# Designing a nanobody against a Bacteroidota nucleotidyltransferase

The target is a nucleotidyltransferase from Bacteroidota, possibly a single domain of it: MELVERNRDQLIELCVNHKVGQLYIFGSALTNQFNESSDMDFLVQFGRIDLLEYFDNYMDFKEQLETLFGRSVDLIENQAIKNPIFRRVIDREKQLIYERKSA

The starting nanobody, numbered sequentially along its chain: QVQLQESGGGLVQAGGSLRLSCAGSGRLDNDYMIAWFRQAPGKEREFVSSILLKFDATVYRDSVKGRFTIARDNAANAVYLQMNSLKPEDTAVYYCAAGDLKNNARYWGQGTQVTVSS

Predicted complex (target, then binder):
């Protein structure tokens, strides 16, 4: 969480530019086991985005998150989680770090 | 660098089914996102479906949801698109695309024609 707060302004800019509705962090970044070699795990809900642009938007957002935080990022779209056990675990552990305000 | 080979296109009656396959010249491991796009004559290319291989996480265009299924075929080092209940508006050239999430590289196949007759 400290790493997120140090980069808050740039994170917000990336989220706006990539049509992010909500962004959550989960996994080791929320634990005492987080270190310099740890991946960061994000759960994303995109807002209104043309599906024609989806592939490139996802790829670029993931790349720019990796650049921002200087480490590997796992980026999962919220609606793509099908495993109900995994869904429950993520929903319990996740922490909201960005939410798009209404116009 | 990965080269992509689409197969499985063809002519089918409305209501029929086809399975498209996207095979990689190199291993399509967990660092890839595979997507299907299609382009009908005189129209812009449109997204159909994608799969994030690490998590088996799938996304579908609303108009194909419930009719099309994207899945990994590890035995064939491929990703397939099962297309059921086909409609004439599904007629298009279907393209496979791969995103190498580790190296931030993107690759396209040459496309396979799908024609759905009424």
């Amino acid at each position: 969480m400290e790493l997120v707060e140090r980069n808050r302004d740039q994170l917000i800019e990336l989220c706006v530019n990539h049509k992010v509705g909500q962004l959550y962090i989960f996994g080791s970044a929320l634990t005492n086991q987080f270190n310099e070699s740890s991946d960061m795990d994000f759960l994303v809900q995109f807002g209104r985005i043309d599906l024609l642009e989806y592939f490139d938007n996802y790829m670029d957002f993931k790349e720019q998150l990796e650049t921002l935080f200087g480490r590997s990022v796992d980026l999962i779209e919220n609606q793509a989680i099908k495993n109900p056990i995994f869904r429950r675990v993520i929903d319990r552990e996740k922490q909201l770090i960005y939410e798009r305000k209404s116009a | 660098q990965v080269q992509l080979q689409e197969s499985g296109g063809g002519l089918v009656q409305a209501g029929g089914s086809l399975r498209l396959s996207c095979a990689g010249s190199g291993r399509l491991d967990n660092d890839y996102m595979i997507a299907w796009f299609r382009q009908a004559p005189g129209k812009e290319r449109e997204f159909v479906s994608s799969i994030l291989l690490k998590f088996d996480a799938t996304v579908y265009r609303d108009s194909v949801k419930g009719r099309f299924t994207i899945a990994r075929d590890n035995a064939a080092n491929a990703v397939y698109l099962q297309m059921n209940s086909l409609k004439p508006e599904d007629t298009a050239v279907y393209y496979c695309a791969a995103g190498d999430l580790k190296n931030n590289a993107r690759y396209w196949g040459q496309g396979t024609q799908v024609t759905v007759s009424s």

All structures and binding outcomes here are computed predictions, and none has been measured.

## CDR3 and the target's helical face

What does A98P + R106Y do to predicted binding? It reduces it, and no reliable bound structure emerges. The binder's Ala98 only grazes target Phe55, but Arg106 forms a salt bridge with target Asp56 and rests against Met59. Tyrosine cannot supply that charge, and proline restricts the backbone, so either change could be responsible.

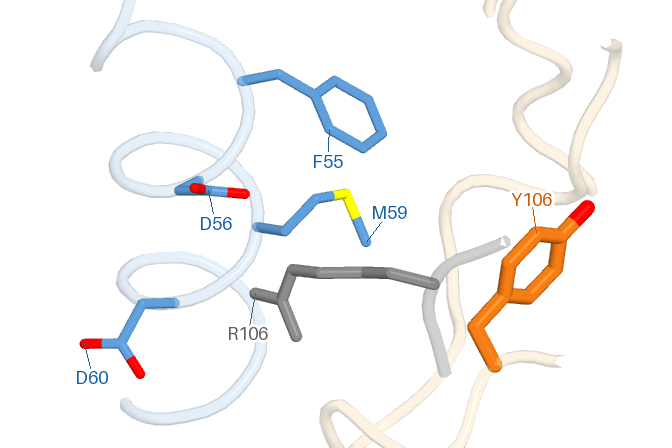
R106Y near target Phe55, Asp56, Met59 and Asp60, with the old side chain gray, the new one orange and the target's residues blue. Throughout, dashed lines are the polar contacts of just the one model drawn; a bond that most other predictions lack is treated as absent in the text.

Would G99S + D100N bind any differently from the running best? Yes, more weakly by prediction, with no dependable pose. The binder's Gly99 and Asp100 hardly meet target Met59, and Gly99 also brushes Phe55. Such light contacts don't explain the loss, though the loop's shape may depend on these residues.

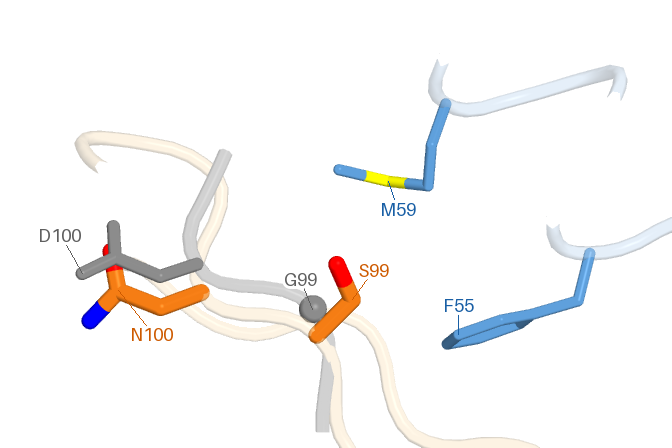
G99S + D100N beside target Phe55 and Met59.

Is there a binding penalty for L101V? None is predicted, and no bonus either. Like leucine, valine lies against target Met59 and Lys62 and keeps a backbone hydrogen bond to Lys62, while the binder's Arg106 picks up target Phe55. The shorter side chain seems sufficient here, but the starting design remains the running best.

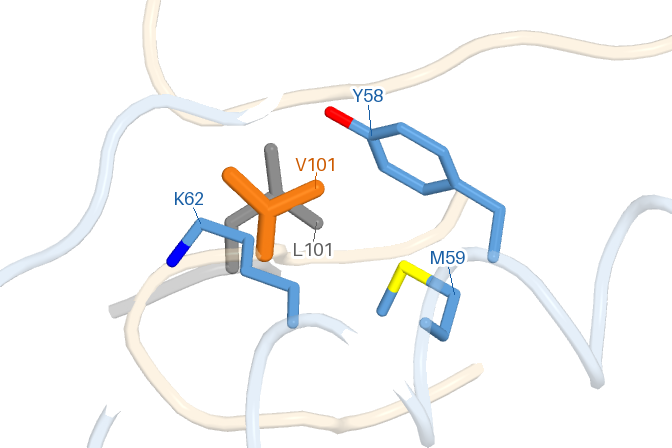
L101V with target Tyr58, Met59 and Lys62.

## CDR2 and the target's strands

How would a binder carrying F55P + T58D fare? Likely worse than the running best, and the model cannot place it with confidence. The binder's Phe55 lies against target Asp74 and Ile76, while Thr58 skims Ala80 and Lys82. Losing the aromatic ring is a plausible cause, but the new aspartate's effect cannot be separated from it.

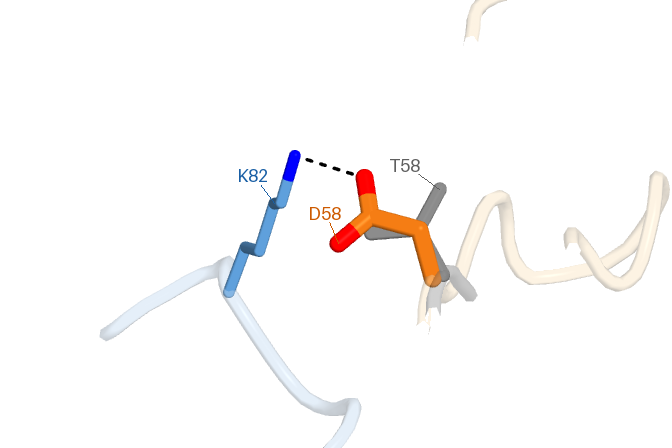
T58D near target Lys82.

What is the consequence of S50R + K54D? Predicted binding falls, with no convincing pose. The binder's Lys54 forms a salt bridge with target Asp74, so aspartate would replace attraction with repulsion. Arginine also adds bulk where Ser50 just brushes target Tyr54, and either change could hurt.

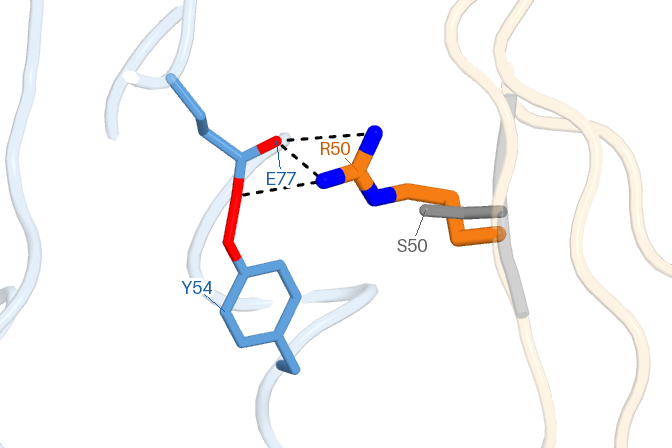
S50R near target Tyr54 and Glu77.

## The acidic patch opposite CDR3

Does N104H change how the binder holds the target? Yes, it is predicted to bind more strongly. The binder's Asn104 rests against target Glu63. Histidine keeps that contact and adds a hydrogen bond to Glu66, suggesting that its ring places a donor within better reach of the carboxylate. This mutant becomes the running best.

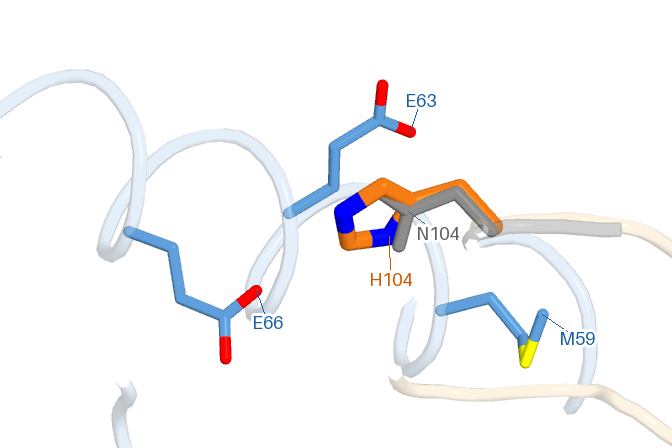
N104H with target Met59, Glu63 and Glu66.

## The two loops and the hydrophobic center

Does F55Y + A105R cost any binding? No, it brings a predicted gain, and both changes are carried forward. The binder's Phe55 contacts target Asp74 and Ile76, whereas tyrosine in this model keeps only Ile76. Arg105, like alanine before it, scarcely reaches target Met59. These contacts don't explain the gain, and neither change can take sole credit.

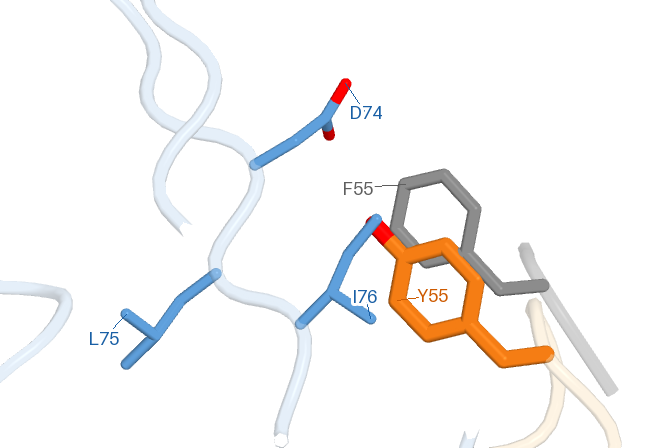
F55Y beside target Asp74, Leu75 and Ile76.

Were the binder to carry L52I, how would it do? Likely far better, making it the new running best. Both leucine and isoleucine sit against target Tyr58, but the binder's framework residue Phe37 now also meets target Leu52. Isoleucine branches closer to the backbone, which may seat the binder more snugly on this hydrophobic surface.

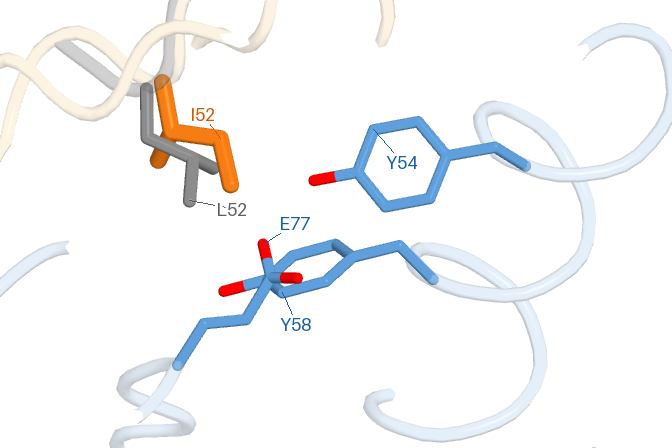
L52I with target Tyr54, Tyr58 and Glu77.

What happens to binding with G99A? It is predicted to drop sharply. The binder's Gly99 brushes target Phe55 and Met59, and alanine presses more fully against Phe55. More contact is not always better: the methyl group may crowd the site, or the loop may need glycine's flexibility. Either reading also fits the earlier mutant with serine here.

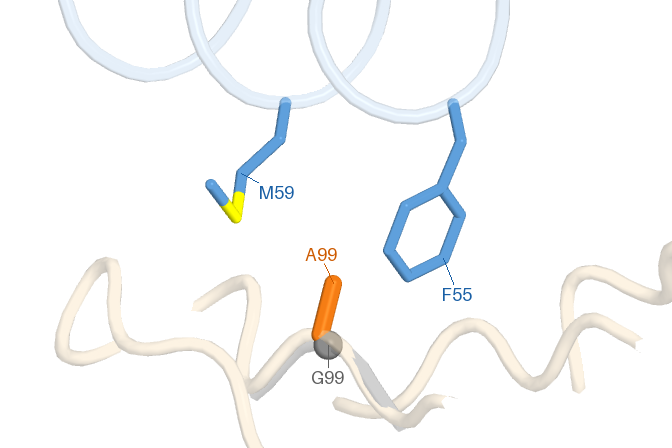
G99A beside target Phe55 and Met59.

Would I52P + R105V bind differently from the running best? Yes, far more weakly by prediction, and without a trustworthy pose. The binder's Ile52 lies against target Tyr58, while Arg105 only skims Met59. Proline could disturb both that packing and the CDR2 backbone, although valine may share the blame.

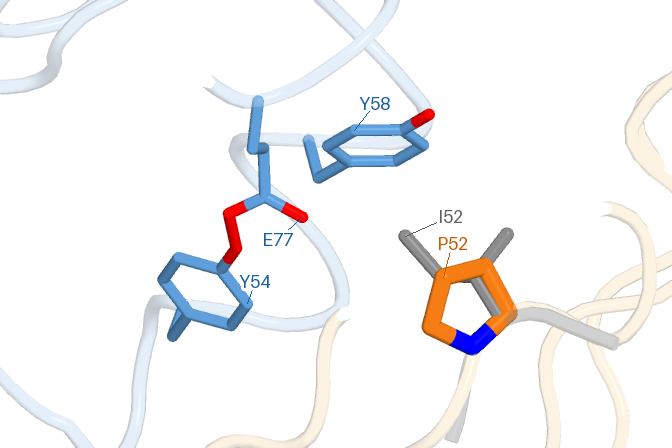
I52P near target Tyr54, Tyr58 and Glu77.

## CDR3 and the target's carboxylates

Is there a penalty for R106N? Yes, a large predicted one. The binder's Arg106 lies across target Phe55 and Met59 and pairs with Asp56. Asparagine retains only Met59, and the binder's Phe37 also loses target Leu52. This position appears to need both reach and positive charge, consistent with the earlier mutant carrying tyrosine.

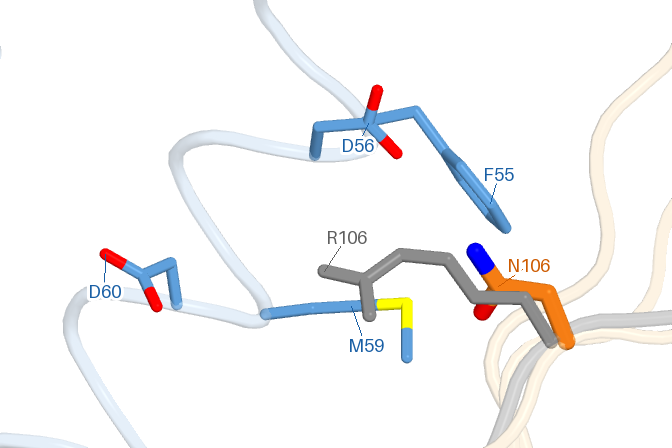
R106N with target Phe55, Asp56, Met59 and Asp60.

How would the binder fare with H104E? Likely much worse. Glutamate still touches target Glu63, but it gives up histidine's hydrogen bond to Glu66 and brings a negative charge close to both. Repulsion is the natural inference, since this patch accommodates neutral asparagine and favors histidine.

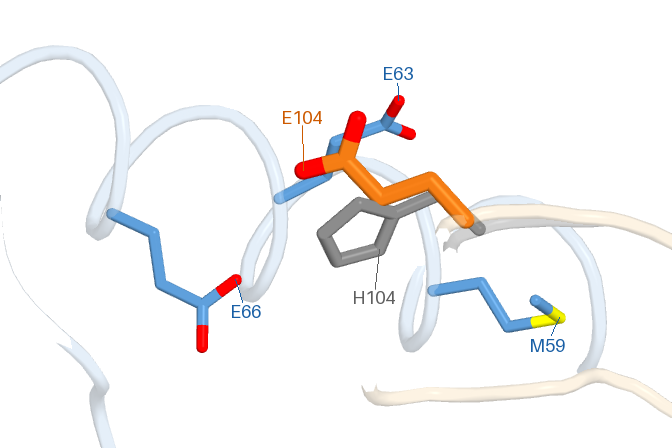
H104E facing target Met59, Glu63 and Glu66.

## Packing around the target's aromatic residues

What does Y55F + D100T mean for binding? A steep predicted decline. In the running best, the binder's Tyr55 lies against target Ile76 and now shows a hydrogen bond to Asp74. Phenylalanine touches both but lacks the hydroxyl, while Thr100, like aspartate, hardly reaches target Met59.

Elsewhere, the binder's Met33 gains target Met59, but Phe37 loses target Leu52 and Leu101 loses target Tyr58. The missing hydroxyl may matter, yet both weaker mutants altered at Asp100 leave that residue under suspicion too.

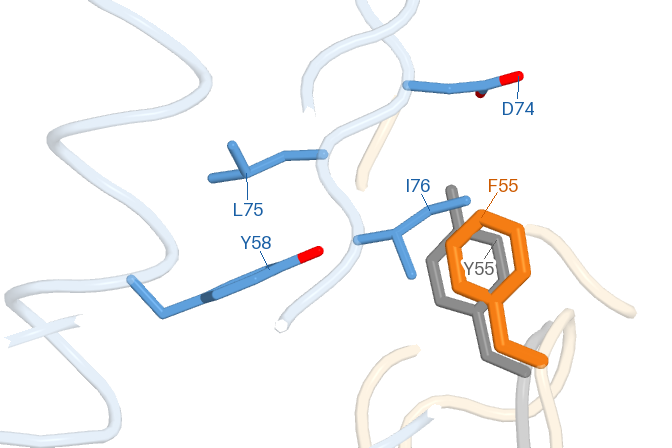
Y55F with target Tyr58, Asp74, Leu75 and Ile76.

Does V59L + L101V shift binding? Yes, it is expected to be much weaker. The binder's residue 59 meets target Tyr54 as either valine or leucine. Leu101 by now spans target Tyr58, Met59 and Lys62, but valine keeps only the packing against Lys62, without the backbone hydrogen bond. The binder's Ala97 also loses target Phe55. Since L101V alone was neutral earlier, the cause may be V59L, the combination, or a greater reliance on leucine in this design.

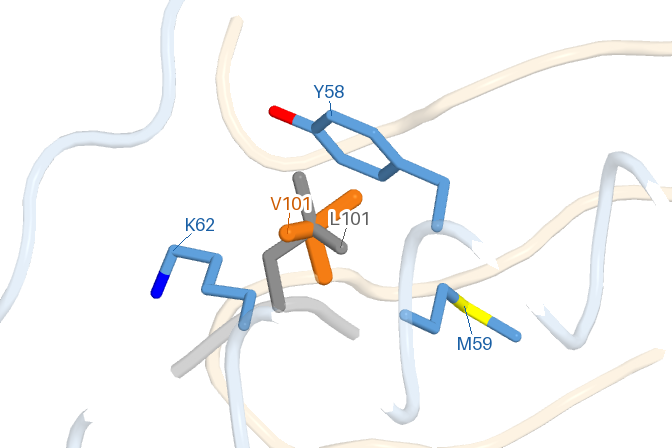
L101V beside target Tyr58, Met59 and Lys62.

Any penalty from A97W? Yes, a heavy predicted one, with no credible bound structure. The binder's small Ala97 sits directly against target Phe55, so there is probably too little room for tryptophan's double ring.

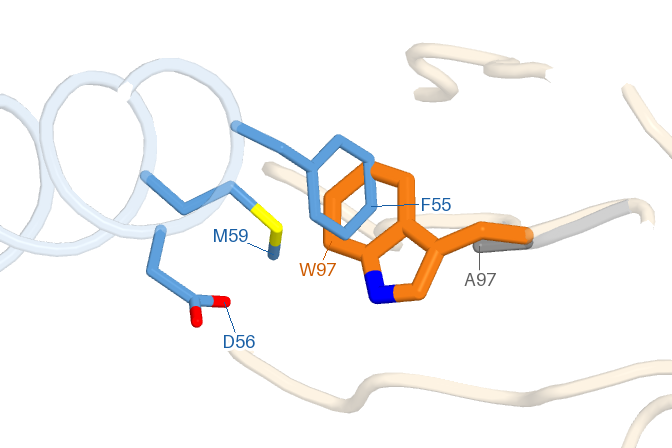
A97W laid onto the earlier design's pose, with target Phe55, Asp56 and Met59.

How would the binder do with M33W in CDR1? Likely far worse, and its placement becomes uncertain. The binder's Met33 nestles among target Tyr54, Phe55 and Tyr58. A flexible methionine can bend around those rings, whereas a broad, rigid tryptophan probably cannot fit.

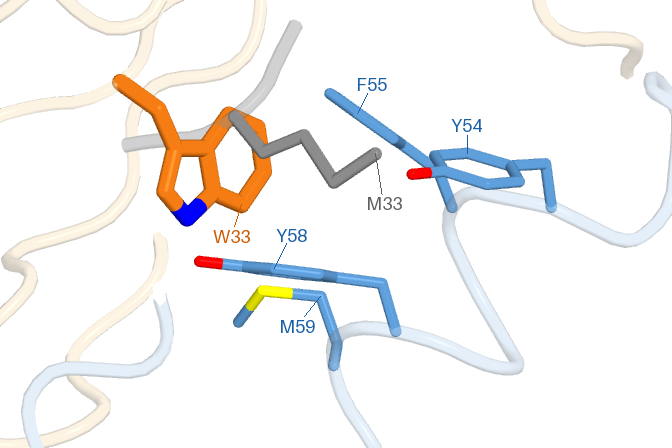
M33W among target Tyr54, Phe55, Tyr58 and Met59.

## What this target wants from a binder

The best design carries L52I + F55Y + N104H + A105R. It has a confidently modelled interface and is predicted to bind far better than the start.

Its sequence is: QVQLQESGGGLVQAGGSLRLSCAGSGRLDNDYMIAWFRQAPGKEREFVSSIILKYDATVYRDSVKGRFTIARDNAANAVYLQMNSLKPEDTAVYYCAAGDLKNHRRYWGQGTQVTVSS

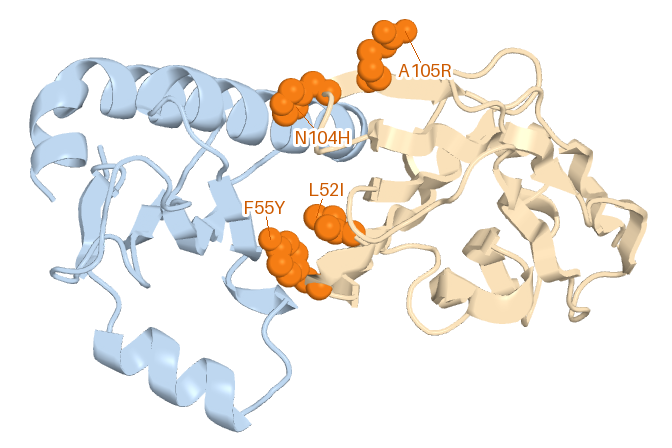
The final complex, with the target pale blue, the binder pale orange and the side chains that differ from the start as orange spheres.

The predictions favor closely fitted hydrophobic side chains over the target's helical Leu51, Leu52, Tyr54, Phe55, Tyr58 and Met59. The binder covers these with flexible Met33, branched Ile52, Val59 and Leu101, and the framework rings of Phe37 and Phe47. Next to target Phe55, small residues suit best: the binder's Ala35 and Ala97 touch the ring, and position 99 does best as glycine.

Around that center, the models favor positive charges or hydrogen-bond donors facing the target's acids. The binder's Arg106 pairs with target Asp56, His104 with Glu66, and Lys54 and Tyr55 with Asp74. Arg105 stays in the design, though its own contribution is unresolved.

The predictions argue against tryptophan at binder positions 33 and 97, a side chain at 99, a negative charge at 104 and the loss of Arg106. Prolines at 52, 55 or 98, an acid at 54 and replacements for Asp100 also look risky, but each is seen only alongside another change.